Interviewer: The target is the CRISPR-associated endoribonuclease Cas2 from an archaeon, and the binder is a nanobody. Residues are numbered sequentially along each chain.

Target sequence: MLTLVIYDITDDELRGRVAGFLKSKGLKRIQKSAFIGELADGDRASVEAGLRLLVRNSDRVNIQVFPLTPASYNRRSVIGVEYRYDDEGYLL

Starting nanobody sequence: QVQLVESGGGLVQAGGSLRLSCAASGSVLIINPVGWYRQAPGKQRELVAAIGSSGRANYADSVKGRFTLSRDNAKNTVYLQMNSLKPEDTAVYYCNVNASKHYWGQGTQVTVSS

The two are predicted to dock like this:
Amino acid sequence: MLTLVIYDITDDELRGRVAGFLKSKGLKRIQKSAFIGELADGDRASVEAGLRLLVRNSDRVNIQVFPLTPASYNRRSVIGVEYRYDDEGYLL
Amino acid sequence: QVQLVESGGGLVQAGGSLRLSCAASGSVLIINPVGWYRQAPGKQRELVAAIGSSGRANYADSVKGRFTLSRDNAKNTVYLQMNSLKPEDTAVYYCNVNASKHYWGQGTQVTVSS
């Protein structure tokens, strides 16, 4: 299932470790504190368990994990400066 | 594991058209950049078209105006429409997705006869 993870983490080091963890699980950054990826139910449970462990000693943390449908993602609007993640890794 | 399945290749006369498809399960082709490569006998594999997650497509000069890359998000499928085909377009065509790493399909043969 398509999965969105957003977070607000005050501590810079912890924020970096959370971002690194999400990337290691195959999620793609779409904002400074937002990641998206396709996760099977077991992998999603593993991501959530890992996030709980990473932040267990902090009280300045908010992490939200949303299941999305492809339809909901496809209907998103992007407003503001276009970010060039598009065609990354393809040189023409 | 990401599995890509190409289809739509075949034999066509010069000036003809083919539409290649790349399908995958889930949403991998929706959220990630996708590229089409081709490899002719005795040549290096070359990128011919790429489409980003926002839907912007780019093309190699050799195929501009003849090939159109599009995405059908409802079907998690990417299409390469190939028009005005030439014998030099003869190759095995490969779909690639740039996700956590590059994933490749097995390829589909396109043969353009004169």

All structures and binding effects discussed here are inferred by computation; none has been observed in an experiment.

I'm worried G26Y+P33L might wreck binding. Both positions are in CDR1. Should I be?

Designer: Yes, binding is predicted to worsen. In the starting design, Pro33 packs against the target's Tyr90, while Gly26 has no lasting contact. The variant's interface isn't modelled with confidence, so there are no new contacts to read. The bulkier leucine may crowd Tyr90, but the two substitutions come together and the blame can't be divided. The starting design remains the current lead.

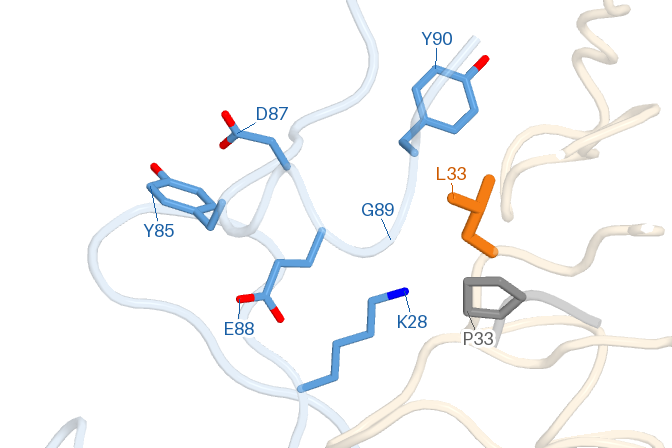
The P33L substitution in CDR1, with the old side chain in gray, the new one in orange and target residues including Tyr90 and Glu88 in blue. Dashes in these pictures mark polar contacts in a single prediction; the text follows the consensus of the predictions, so the two can differ.

Interviewer: Would S53D+N96R disrupt binding to the target? That's one change in CDR2 and one in CDR3.

Designer: Yes, the predictions have binding disrupted. Binder Asn96 hydrogen-bonds to the target's Tyr90 through both its backbone and its side chain, and packs on it too. Ser53 only grazes the target's Lys28 and Arg76. The new contacts can't be read reliably. Losing asparagine's fit against Tyr90 is a likely cost, though the pair doesn't isolate it. The lead is unchanged.

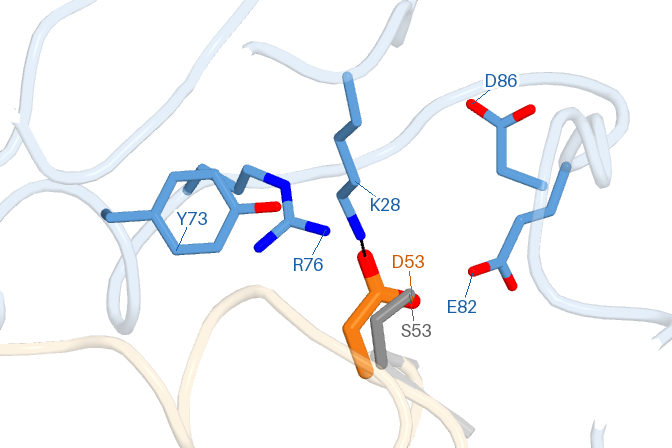
The S53D substitution in CDR2, shown near the target's Lys28 and Arg76.

Interviewer: State how the P33A substitution alters the interaction between the binder and the target.

Designer: The interaction is enhanced, according to the predictions. Pro33 packs on the target's Tyr90; Ala33 keeps that contact and adds packing on Glu88. Elsewhere, binder Ser53 gains hydrogen bonds to the target's Lys28 and Glu88. A plausible reason is that the smaller side chain lets the surfaces sit together more comfortably. This is a single substitution, so the gain belongs to it. P33A is carried forward in the current lead.

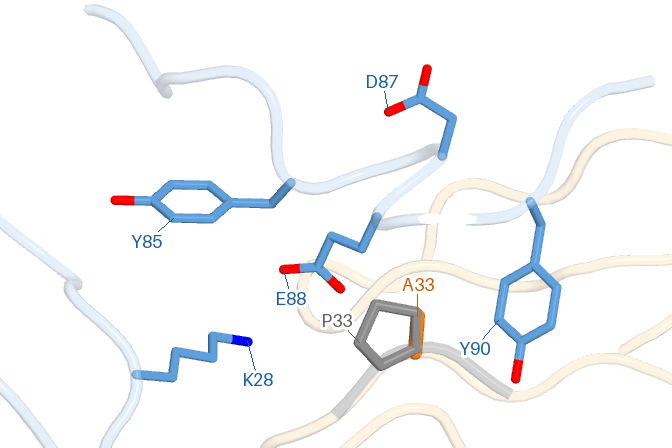
The P33A substitution in CDR1, shown with the target's Glu88 and Tyr90.

Interviewer: Say we engineered I30V into the binder, also in CDR1. Gain, loss, or no real change in binding?

Designer: Loss, by prediction. Ile30 packs on the target's Tyr73, and the model gives no dependable picture of what Val30 does instead. Valine is also greasy but slightly smaller, so it probably covers less of the tyrosine ring. Isoleucine stays in the lead.

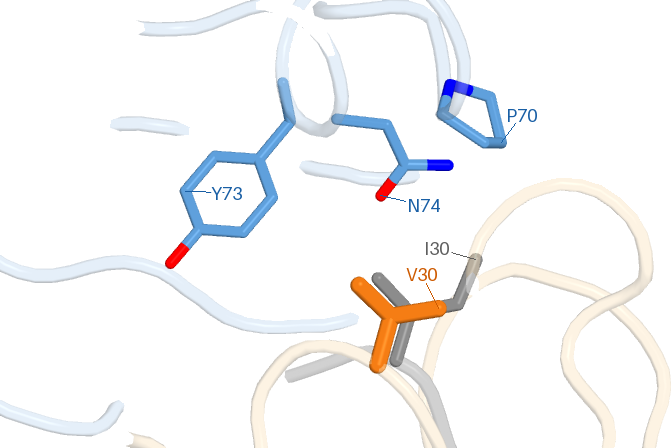
The I30V substitution in CDR1, shown near the target's Tyr73, Asn74 and Pro70.

Interviewer: Does Y59A, at the end of CDR2, disrupt the binder's association with the target?

Designer: No, association is predicted to be essentially unaffected. Tyr59 makes only a glancing contact with the target's Leu92, and Ala59 does the same. Binder Leu47 picks up packing on the target's Leu91, with no clear benefit overall. The likely reading is that a side chain contributing so little can be trimmed cheaply. With no advantage shown, Y59A isn't carried forward.

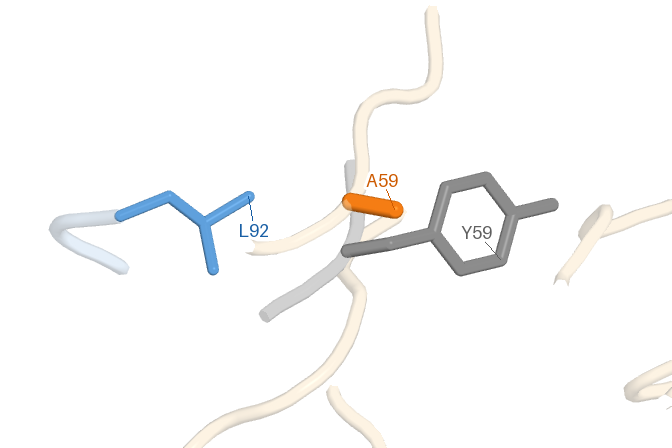
The Y59A substitution in CDR2, shown beside the target's Leu92.

Interviewer: I'm worried N32E+S53E+S54T might wreck binding. Should I be?

Designer: Yes, binding is predicted to be far worse. In the current lead, Ser53 hydrogen-bonds to the target's Lys28 and Glu88, while Asn32 and Ser54 have only light contacts with Lys28 and Glu82. None of the replacements has a trustworthy modelled position. A negative glutamate at 53 could be repelled by Glu88, which may outweigh any attraction to Lys28. With three substitutions at once, that remains a guess. The lead stands.

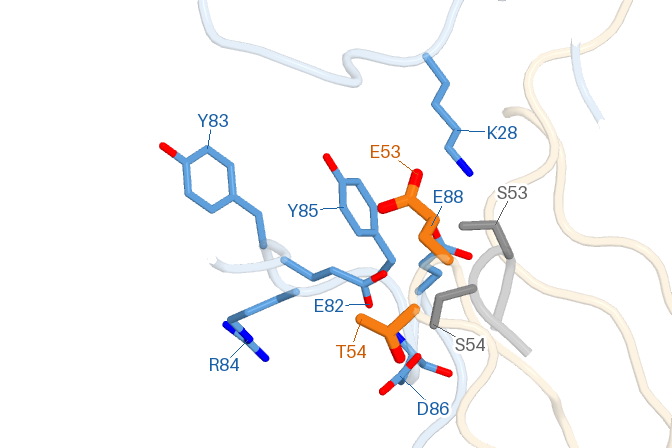
The S53E and S54T substitutions in CDR2, laid onto the earlier design's pose near the target's Lys28, Glu82 and Glu88.

Interviewer: Would N32D+A33V+S53P disrupt binding to the target?

Designer: Yes, binding is predicted to be badly disrupted. Ala33 packs on the target's Glu88 and Tyr90, Ser53 hydrogen-bonds to Lys28 and Glu88, and Asn32 lightly touches Lys28. The variant's own contacts are too uncertain to describe. Proline's side chain can't hydrogen-bond as serine's does, so the polar link at 53 is probably weakened, but the contribution of each substitution is unknown. The lead doesn't change.

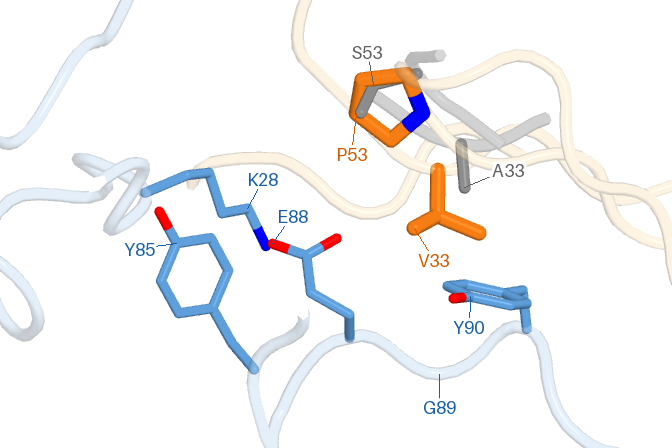
The A33V and S53P substitutions, shown near the target's Lys28, Glu88 and Tyr90.

Interviewer: State how G52A+R56N+N96I, two changes in CDR2 and one in CDR3, alters the interaction between the binder and the target.

Designer: The interaction is greatly diminished in the predictions. Asn96 is the most engaged of the three, with backbone and side-chain hydrogen bonds to the target's Tyr90 plus packing. Gly52 brushes Tyr85 and Glu88, and Arg56 has no lasting contact in this lead. The new interface is unresolved. Isoleucine's side chain can't hydrogen-bond, which is a likely part of the loss but not a proven one. All three substitutions are dropped.

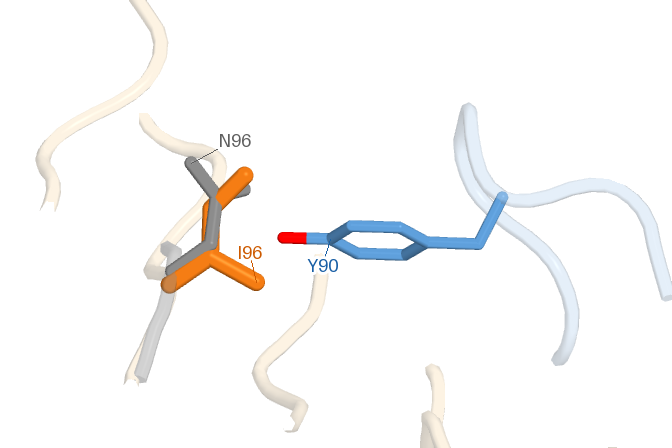
The N96I substitution in CDR3, laid onto the earlier design's pose beside the target's Tyr90.

Interviewer: Say we engineered A33K+V97A+N98L into the binder, spanning CDR1 and CDR3. Gain, loss, or no real change in binding?

Designer: A large loss, by prediction. Ala33 packs on the target's Glu88 and Tyr90. Asn98 uses its side chain to hydrogen-bond to the backbone of Glu88, and its own backbone to reach Tyr90. Val97 just grazes Tyr90. No reliable contacts emerge for the replacements. Leucine can't supply asparagine's side-chain hydrogen bond, which may contribute, but the three effects can't be separated. The lead is kept.

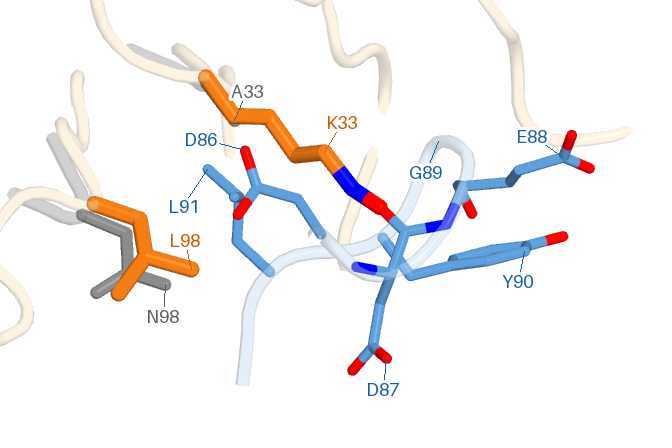
The A33K and N98L substitutions, shown near the target's Glu88 and Tyr90.

Interviewer: Position 26 again, this time alone. Does G26N disrupt the binder's association with the target?

Designer: No, association is predicted to be promoted. Gly26 hardly meets the target's Glu38, whereas Asn26 packs against it. Asparagine is polar and uncharged, so it can plausibly sit beside a negative residue without repulsion. G26N joins P33A in the current lead.

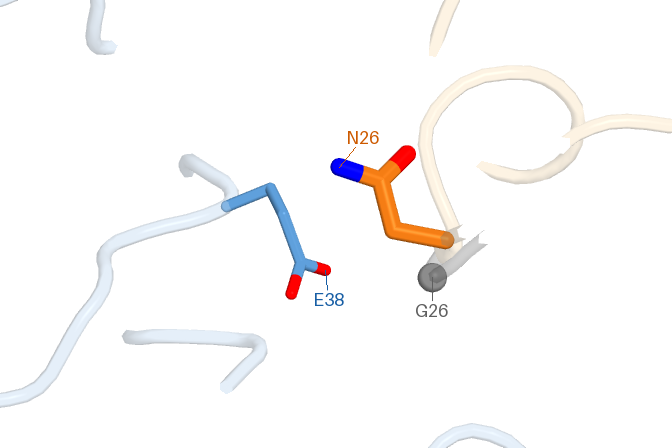
The G26N substitution in CDR1, shown beside the target's Glu38.

Interviewer: I'm worried V34Y+S53Y+Y59F might wreck binding. Should I be?

Designer: Yes, binding is predicted to be much worse. Ser53 hydrogen-bonds to the target's Lys28 in this lead, while Val34 and Tyr59 have slight contacts with Tyr90 and Leu92. The model doesn't settle on a clear interface for the variant. Two added tyrosines bring a lot of bulk, and crowding is a reasonable suspicion, though no single substitution can be held responsible. The lead remains as it was.

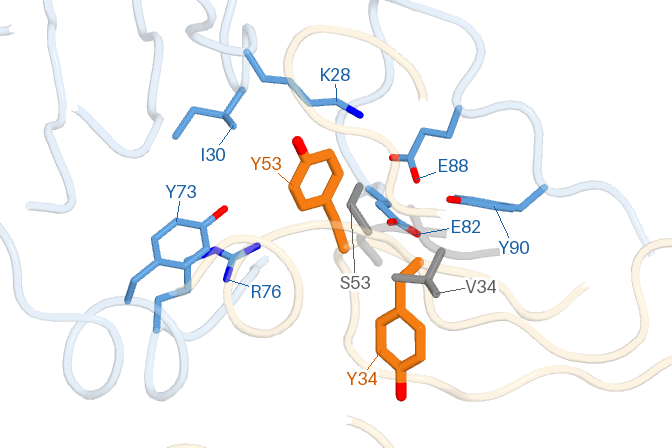
The V34Y and S53Y substitutions, shown near the target's Lys28, Glu88 and Tyr90.

Interviewer: Would A99K, in CDR3, disrupt binding to the target?

Designer: Yes, the predictions show binding disrupted. Ala99 has no lasting contact, and Lys99 manages only a faint one with the target's Gly26 and Glu38. Lysine and Glu38 carry opposite charges, so attraction might be expected, yet no firm contact forms. The contacts don't explain why the result is worse. Alanine stays.

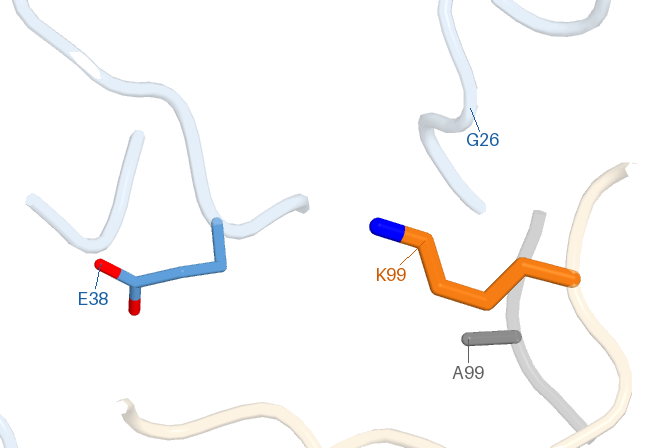
The A99K substitution in CDR3, shown near the target's Gly26 and Glu38.

Interviewer: State how I31V+V97F, one change in CDR1 and one in CDR3, alters the interaction between the binder and the target.

Designer: The interaction is enhanced, by prediction. Val31 keeps Ile31's packing on the target's Leu2, Ile36, Gly37 and Tyr73, but loses a backbone hydrogen bond to Lys28. Phe97, like Val97, only skims Tyr90. Other contacts rearrange: binder Val28 packs on Glu38, Ala99 packs on Gly26, and Asn98's backbone bonds to Lys28 instead of Tyr90. Asn98's packing on Tyr90 and Ser53's bond to Lys28 disappear. Valine is still greasy enough for its pocket, which may be why the packing survives. Which substitution drives the gain is unknown, so both are carried forward.

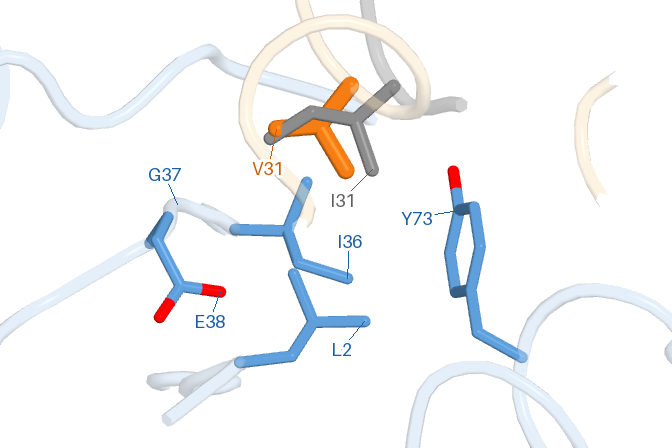
The I31V substitution in CDR1, shown with the target's Leu2, Ile36, Gly37 and Tyr73.

Interviewer: Say we engineered Y59F+N98K+S100E into the binder. Gain, loss, or no real change in binding?

Designer: Gain, by prediction. Ser100 in CDR3 only skims the target's Ser24, Lys25 and Gly26, while Glu100 packs on Lys25. Their opposite charges probably suit each other. Lys98 keeps the backbone hydrogen bond to Lys28, and Phe59 touches Leu92 as lightly as Tyr59 did. Binder Ser27 gains packing on Pro70, while Asn73 loses a backbone bond to Asn74. The credit can't be divided, so all three substitutions enter the current lead.

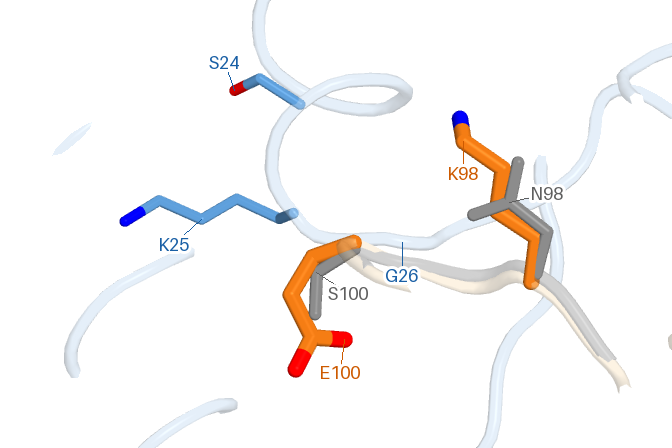
The N98K and S100E substitutions in CDR3, shown near the target's Ser24, Lys25 and Gly26.

Interviewer: Does V34P+F59L disrupt the binder's association with the target?

Designer: Yes, association is predicted to be severely disrupted. Val34 and Phe59 have only slight contacts with the target's Tyr90 and Leu92, and both vanish. The whole pose shifts. Ala33 and Tyr37 stop packing on Tyr90, and Gly35 loses its backbone hydrogen bond there. New contacts from Tyr37 to Leu91 and from Asn58 to Tyr90 don't make up for it. Proline's rigidity may disturb CDR1, but the pair leaves that unproven. The lead holds.

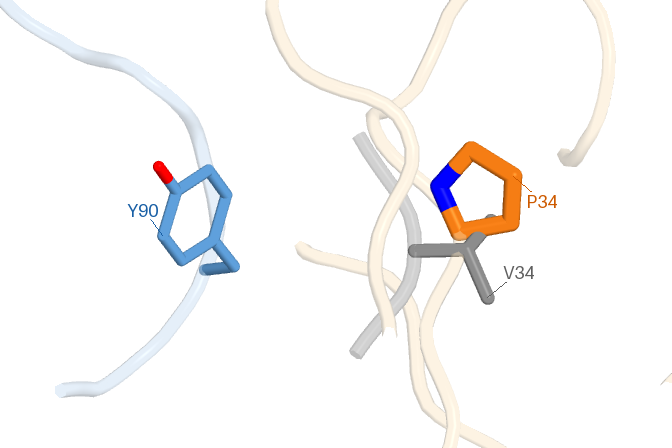
The V34P substitution in CDR1, shown beside the target's Tyr90.

Interviewer: I'm worried G35T, at the end of CDR1, might wreck binding. Should I be?

Designer: Yes, binding is predicted to worsen. Gly35's backbone hydrogen-bonds to the target's Tyr90, and Thr35 has no lasting contact. Binder Ala33, Tyr37 and Leu47 also stop packing on Tyr90. Glycine has no side chain, so threonine's added bulk is the likely problem. Glycine is retained.

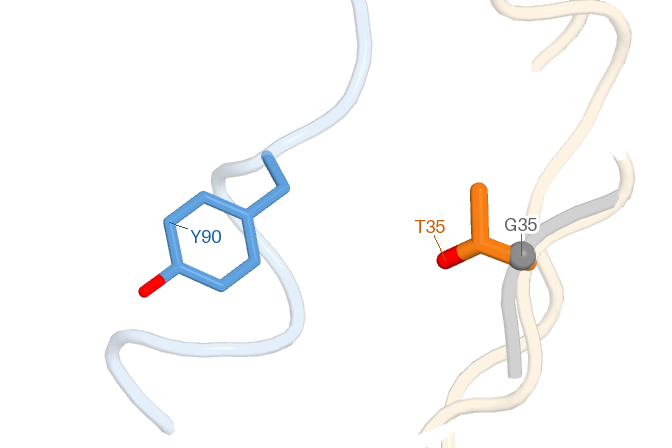
The G35T substitution in CDR1, shown beside the target's Tyr90.

Interviewer: Would G35D disrupt binding to the target?

Designer: Yes, binding is predicted to be heavily disrupted. The backbone bond to Tyr90 gives way to a faint touch on Gly89 and Tyr90, and Ala33, Tyr37 and Ala50 lose their packing on Tyr90. Added bulk is again a likely cause, and aspartate's charge may add to it. G35D isn't carried forward.

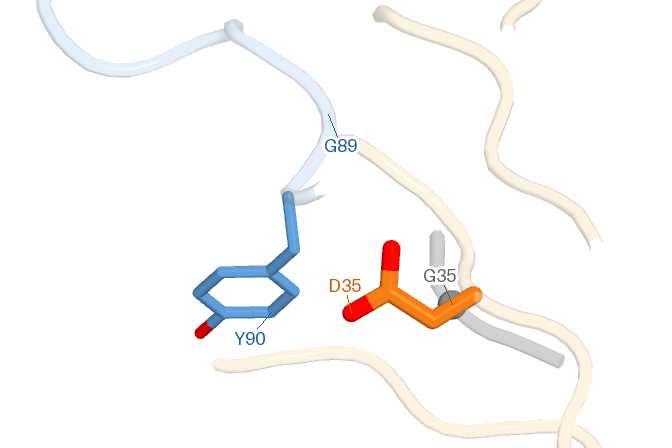
The G35D substitution in CDR1, shown beside the target's Gly89 and Tyr90.

Interviewer: Which design finishes ahead, then?

Designer: The one combining G26N, I31V, P33A, Y59F, V97F, N98K and S100E. It is predicted to be far better than the starting design, though its modelled interface earns only moderate confidence.

Final nanobody sequence: QVQLVESGGGLVQAGGSLRLSCAASNSVLIVNAVGWYRQAPGKQRELVAAIGSSGRANFADSVKGRFTLSRDNAKNTVYLQMNSLKPEDTAVYYCNFKAEKHYWGQGTQVTVSS

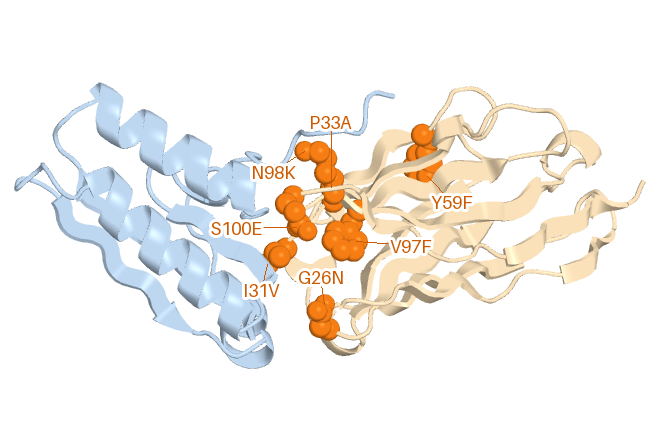
The whole final complex, with the target in pale blue, the binder in pale orange and the side chains that differ from the start as orange spheres.

Interviewer: What does this target want from a binder?

Designer: Above all, the predictions favor a close fit around the target's Tyr90. Keep glycine at 35: both larger replacements tried alone do worse. Alanine is favored at 33, while leucine, valine and lysine appear only in losing combinations. Asparagine at 96 offers hydrogen bonds that arginine and isoleucine fail to replace, again in combinations.

Around the target's Tyr73, Leu2 and Ile36, use greasy side chains: isoleucine at 30, and valine at 31, where it keeps the packing. Toward Glu38, asparagine at 26 helps on its own, while lysine at 99 doesn't. Glutamate at 100 suits Lys25, though its gain is shared with two other substitutions.

Be cautious at 53: aspartate, glutamate, proline and tyrosine all sit in losing combinations, so serine is the safer choice. Position 59 tolerates alanine, so it seems a minor contributor. Avoid adding bulk or charge beside Tyr90, and don't assume that opposite charges alone will secure a contact.